# Designing a minibinder against the penicillinase repressor

Our target was the penicillinase repressor from Lactobacillales.

Target sequence: MQKINPKELEILDILWNKAVPMTSKDILEADSNLVMSTIQSTLKKLLKKELVVVDGITYSGTVLTRTYVPTVSQEEFVLKQYEGLKVKNLVSLLLGGTDKQEVKKEISEIEKLIKDKKKEL

Starting minibinder: QAEKLIKLSEAKFKYMDTDDQEYLEQIIELGESLGDKKLMKETIDSIYEFQRADIQMSFDDNEISKEEFEKKMAEVEELYQELVALIQ

In silico complex, binder last:
């Protein structure tokens, strides 16, 4: 299990939710709880842990800066954080929800994923 | 001038990523070449705040001891004072 501090998770959450390459300024604008120095320090740690990479170079106003993307999806991250986590157990919990319409929607989506995957085999 | 500003930004990122003094030397050289004391002060302040945040996070994450934290903070303060003196 890779150790993640709360600031690192907060920035990863922003990157996953926005789902586009982001500059440090974009991250600052997305989260009023962080200051630029903390964002840059947190990105350095995420780069070192290989949870984030530099995607490219862009301009923020007239200043050249870097964009960042996560290296793993949120789902991949969660599965890695919890060794022994079983996908079938997560599906069982999802389907055990109290919202009947949501459960039926989830069942339909899972059935489609299984059918699509069987075609690839 | 635009080329020097781009190189300054690149050297700043490389310094922040690596702590390699070669990139700090490039920052100083480019700042002197640009002749913009306000820009140089802003650059020095940004590096100072970044370095303090980086050390603080390492301590909060239990990656460094209290003794190492105090040593690193003192080194950052000393560097800051030296850089501010250079632009006086």

The structures and the changes in binding described here were all predicted by computation, and none was measured.

1. The first candidate was F13->Y, in helix 1 of the binder, where the phenylalanine lay against T65 and R66 on a target strand. With this mutation, the starting design was predicted to be outperformed as a binder. Tyrosine kept that packing and added hydrogen bonds to T65 and the backbone of R66, although the binder's D54 lost a backbone hydrogen bond to target S41. The hydroxyl probably made the difference, giving a well-placed ring a way to engage the strand's polar groups. We carried Y13 forward.

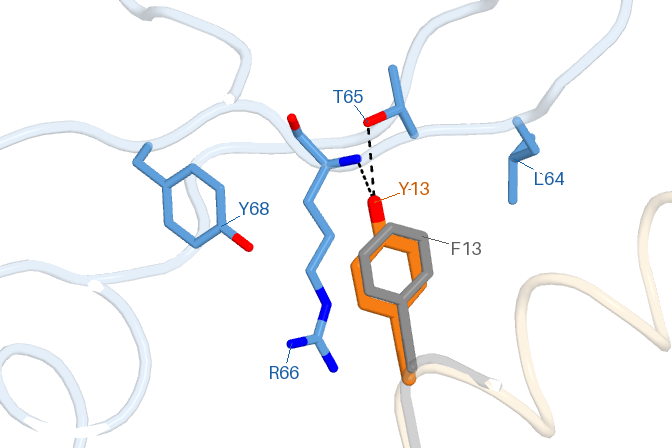
F13->Y beside target L64, T65, R66 and Y68, with the old side chain in gray, the new one in orange and target residues in blue. Throughout, dashed lines are the polar contacts of just the one model drawn; the text follows the consensus of the predictions, so the two can differ.

2. Next came Y13->F/F50->Y. Y13 was hydrogen-bonded to the target strand, while F50, in binder helix 3, rested on Q40, S41 and K44 of a target helix. When evaluated, the pair was predicted to hurt binding. F13 still packed but made no hydrogen bonds, Y50 no longer reached K44, and the binder's M16 shifted its contacts. Removing the hydroxyl at 13 likely cost something, but we could not separate that from the change at 50.

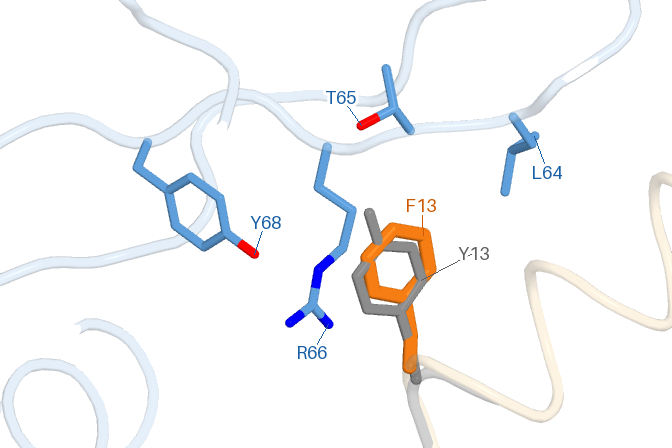
Y13->F, shown with target L64, T65, R66 and Y68.

3. In D17->E/D61->H, two binder aspartates changed. D17, in helix 1, formed a salt bridge with target R66. D61, in helix 3, touched and hydrogen-bonded to target N5, close to the like charge of target E8. With both mutations introduced, predicted binding weakened sharply. E17 kept the salt bridge, whereas H61 touched N5 without the hydrogen bond. That bond may have been worth more than relief from the charge repulsion, though the longer side chain at 17 could also have been responsible.

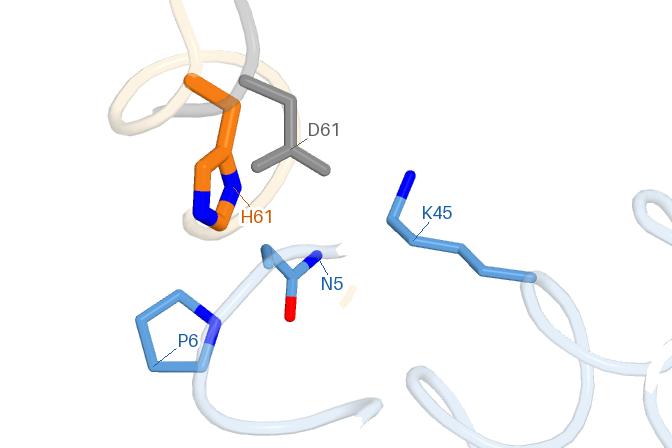
D61->H, shown with target N5, P6 and K45.

4. Now consider F50->W alone, enlarging the ring that sat on target Q40, S41 and K44. Following this mutation, the modelled complex showed severely impaired binding. Tryptophan touched the same residues, and the binder's D54 even gained hydrogen bonds to S41, so the contacts did not explain the loss. Perhaps the larger ring fitted poorly against the helix.

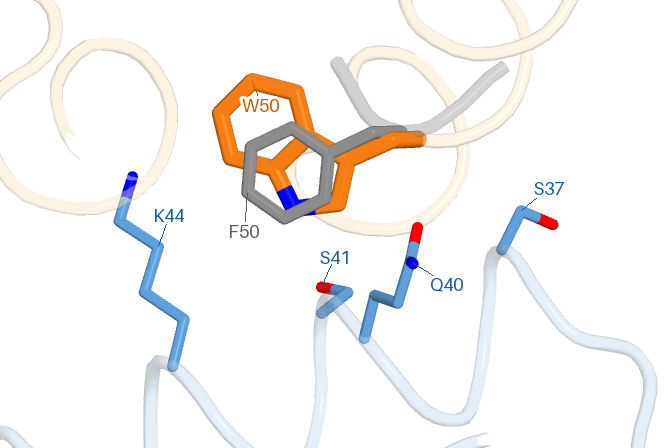
F50->W, shown with target S37, Q40, S41 and K44.

5. E63->R reversed the charge of a binder loop residue that formed a salt bridge with target K45. Introducing it was predicted to lower binding greatly. The arginine put a positive charge beside the lysine, and a new salt bridge from the binder's D54 to K45 did not make up for it. Turning attraction into repulsion was the likely cause.

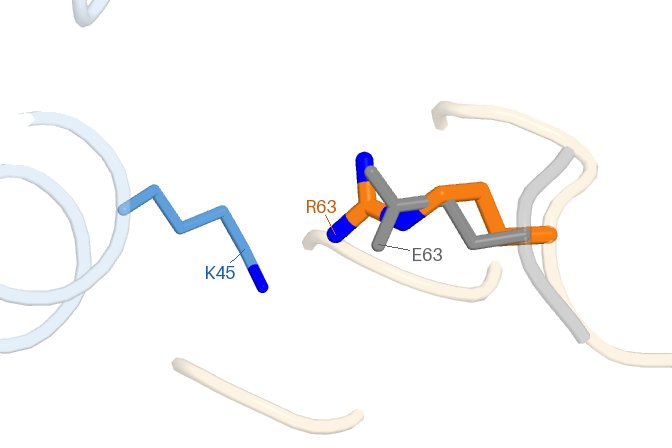
E63->R, shown with target K45.

6. M57->R replaced a methionine in binder helix 3 that lay against target T42 and K45. The computed affinity trailed that of the best design so far by a wide margin. No reliable bound arrangement emerged, so we had no new contacts to inspect. Plausibly, a spot that suited a flexible, nonpolar side chain could not accept a positive charge so near K45.

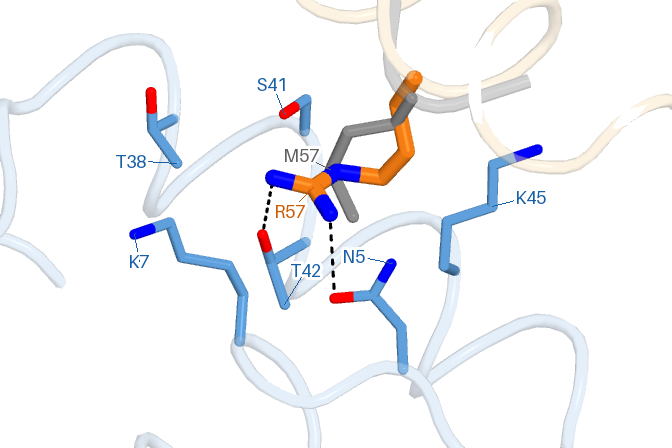
M57->R, shown with target N5, K7, T38, S41, T42 and K45.

7. With Y13->E/D17->G, we changed the tyrosine bound to target T65 and R66, along with the aspartate paired with R66. The best design so far was predicted to remain much the better binder. Again, the complex could not be modelled with confidence. Losing both the ring and the aspartate probably undid the grip on the strand, and glycine may also have loosened helix 1, but their shares were unknown.

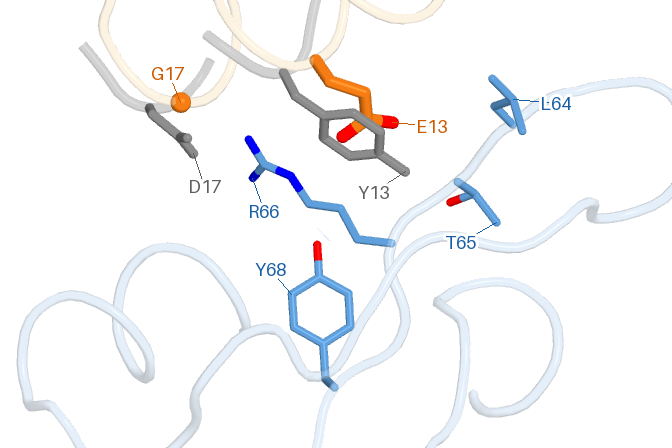
Y13->E/D17->G, shown with target L64, T65, R66 and Y68.

8. L5->Y/L39->F involved leucines in binder helices 1 and 3, neither of which touched the target consistently. On evaluation, the pair was predicted to help binding. Y5 settled against T62 in a target loop, and F39 just grazed target V63. Elsewhere, the binder's I6 now met target Y59, while its E10 and Y13 met target L64. The larger rings seemed to extend the interface along the strand and loop, although neither was tested alone. We kept both, together with Y13.

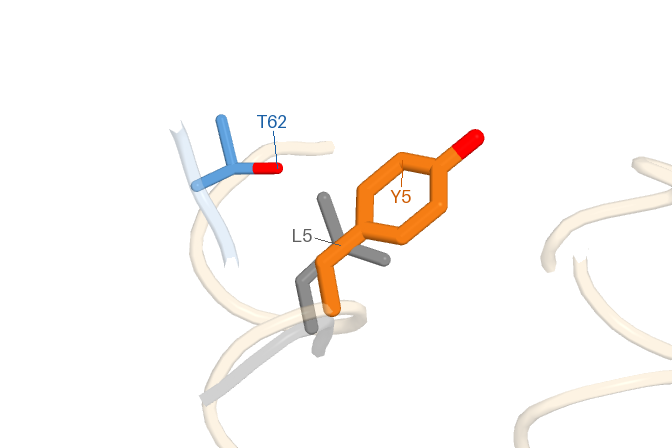
L5->Y, shown with target T62.

9. The next candidate was E10->Q/Y13->F. Both helix 1 residues leaned on target L64, and Y13 also packed and hydrogen-bonded at T65 and R66. With these mutations in the binder, binding was expected to weaken. Q10 only brushed L64, and F13 retained the packing without the hydrogen bonds. This fitted the idea that the hydroxyl mattered, though the looser contact at 10 may have contributed.

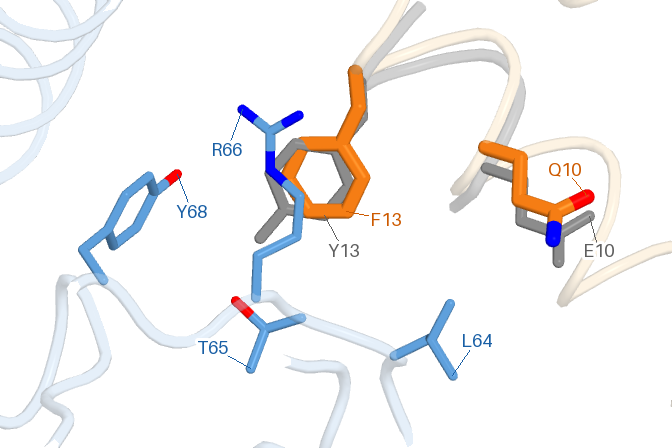
E10->Q/Y13->F, shown with target L64, T65, R66 and Y68.

10. What about E10->M, a nonpolar replacement for the glutamate resting on target L64? Following the change, the complex showed impaired binding in the prediction. Methionine touched both I57 and L64 of the target, but the binder's Y13 lost its contact with L64. The new packing may simply have come at the tyrosine's expense.

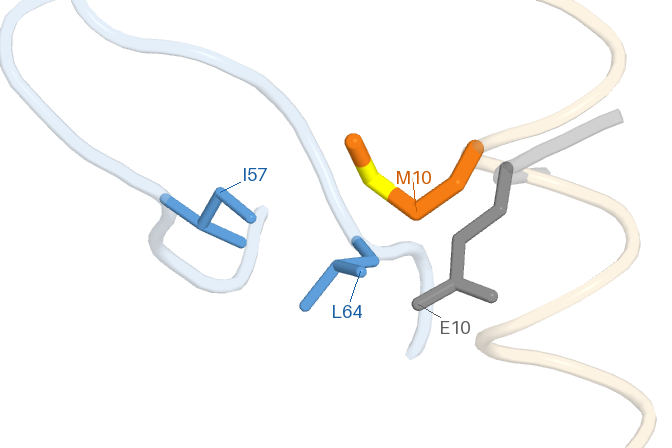
E10->M, shown with target I57 and L64.

11. Y5->H/D19->N altered the binder ring on target T62 and a binder loop aspartate that formed a salt bridge with target K44. Introducing the two lowered predicted binding. Each new side chain made only a glancing contact with the old partner, and the binder's I6 gained a contact with target L64 while E10 lost its own. Either the smaller ring or the missing negative charge could have accounted for the decline.

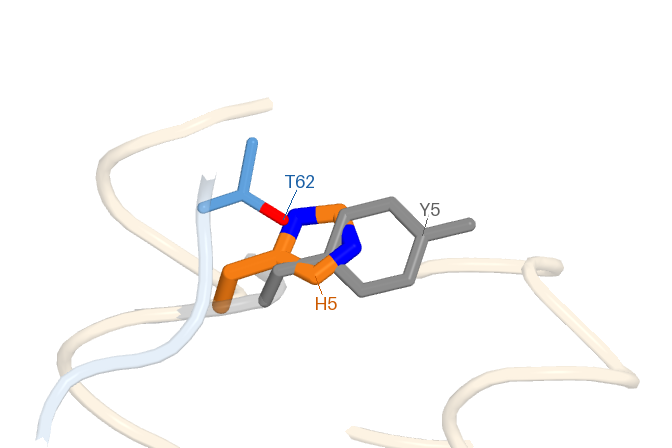
Y5->H, shown with target T62.

12. Then came S9->F, at a small helix 1 residue that sat against target L64. Its predicted affinity fell far short of that of the best design so far. Phenylalanine reached target I57, L64, T65 and R66, but the binder's E10 and Y13 came away from L64, and its I6 from target Y59. The ring had probably wedged itself in and displaced its neighbours. Notice that one residue could touch more of the target while the design as a whole fared worse.

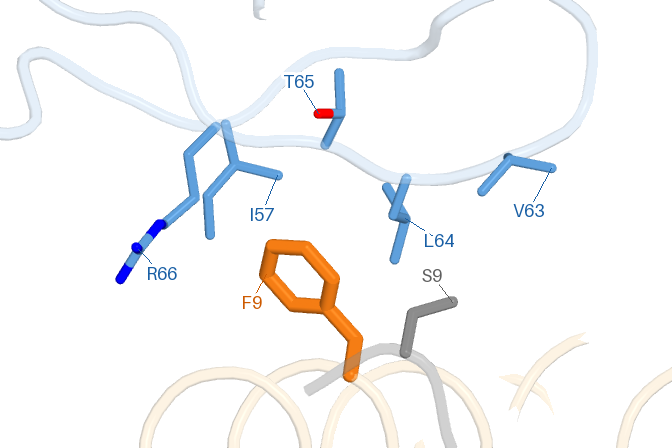
S9->F, shown with target I57, V63, L64, T65 and R66.

13. Y13->Q/S58->W changed the tyrosine spanning target L64, T65 and R66, and a helix 3 serine hydrogen-bonded to target K45. Here the best design so far was predicted to be the stronger binder by far. Q13 touched L64 and R66 but lost T65 and the hydrogen bonds, while W58 merely lay against K45. New polar contacts from the binder's S9, E10 and D61 did not rescue the candidate. Both mutations gave up hydrogen bonding, so either might have been costly.

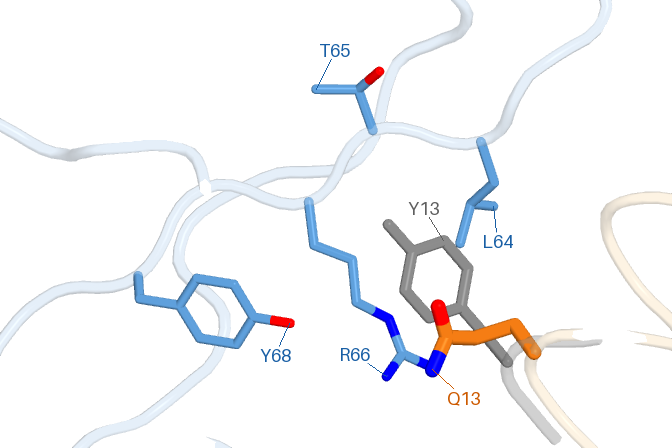
Y13->Q, shown with target L64, T65, R66 and Y68.

14. I6->Y replaced a helix 1 isoleucine whose only partner was target Y59. When binding was computed, this mutation helped. The tyrosine spread across target Y59, T62, V63 and L64 and hydrogen-bonded to the backbone of G61. The binder's S9 also gained a hydrogen bond to the L64 backbone, and its D54 packed against target K44. There was apparently room beside this loop for a broad ring with a polar tip. Y6 joined the mutations we carried forward.

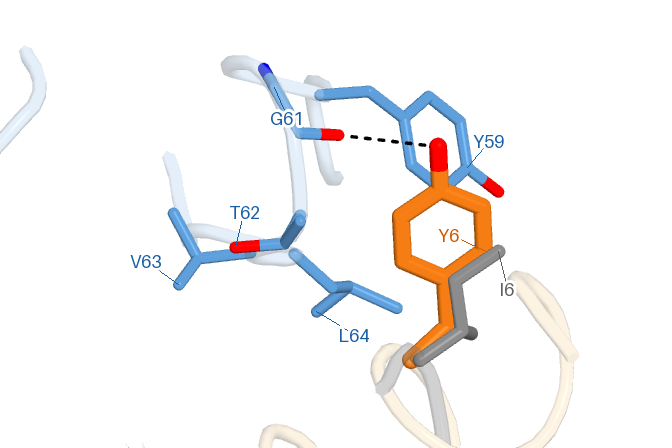
I6->Y, shown with target Y59, G61, T62, V63 and L64.

15. Y13->M was a single change at the tyrosine that covered target L64, T65 and R66 and hydrogen-bonded to the latter two. Once it was introduced, predicted binding weakened greatly. Methionine reached the same residues but made no hydrogen bonds, and the binder's Y6 lost its bond to target G61. Together with the other variants at 13, this suggested that nonpolar packing alone could not substitute for a ring bearing a hydroxyl.

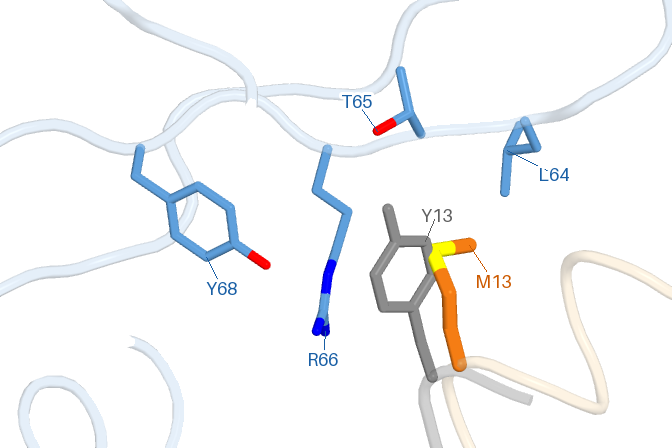
Y13->M, shown with target L64, T65, R66 and Y68.

16. E49->T changed a glutamate in binder helix 3 that scarcely touched target S37. Following this mutation, the modelled complex showed greatly impaired binding. Threonine grazed S37 much as before, so the local contact offered no explanation. Farther away, the binder's Y5 and Y6 both lost target T62, and Y6 lost its hydrogen bond to G61. Threonine is less suited to helices than glutamate and may have shifted how the binder sat, but that was conjecture.

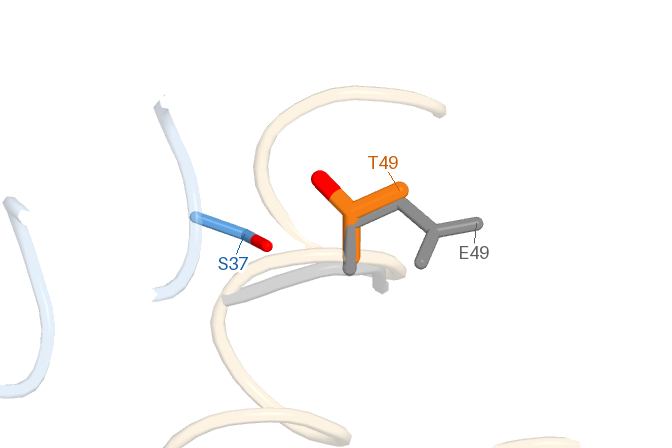
E49->T, shown with target S37.

The best design overall was candidate 14, carrying L5->Y/I6->Y/F13->Y/L39->F. It was predicted to bind far better than the starting design, with a confidently modelled interface.

Final minibinder: QAEKYYKLSEAKYKYMDTDDQEYLEQIIELGESLGDKKFMKETIDSIYEFQRADIQMSFDDNEISKEEFEKKMAEVEELYQELVALIQ

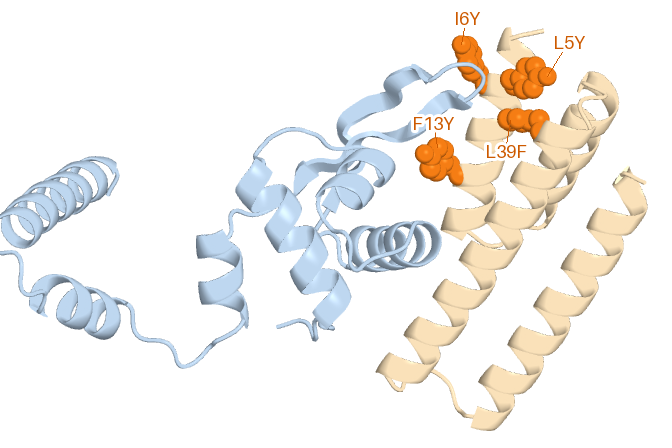
The whole final complex, with the target in pale blue, the binder in pale orange and side chains that differ from the start as orange spheres.

So what did this target want? Along its strands and loop from Y59 to R66, the predictions favored tyrosines on binder helix 1. Y6 and Y13 had the clearest support, each combining broad packing with hydrogen bonding to the target backbone. Y5 added contact with target T62, though its benefit was seen only together with F39. Around those rings, the favored design kept a small serine at 9, glutamate at 10, and D17 paired with target R66.

Along the target helix from S37 to K45, the predictions favored what the binder already had: phenylalanine at 50 and methionine at 57 for packing, the acidic D19, D54 and E63 facing target K44 and K45, and S58 hydrogen-bonded to K45. Nearby, the binder's D61 bonded to target N5. Of these, only 50, 57 and 63 were tested singly, and 54 was never changed.

The predictions argued against positive charge near target K45, extra bulk at binder positions 9 and 50, methionine at 10, threonine at 49, and giving up the tyrosine at 13. They favored added aromatic contact where it left the neighbouring interactions in place.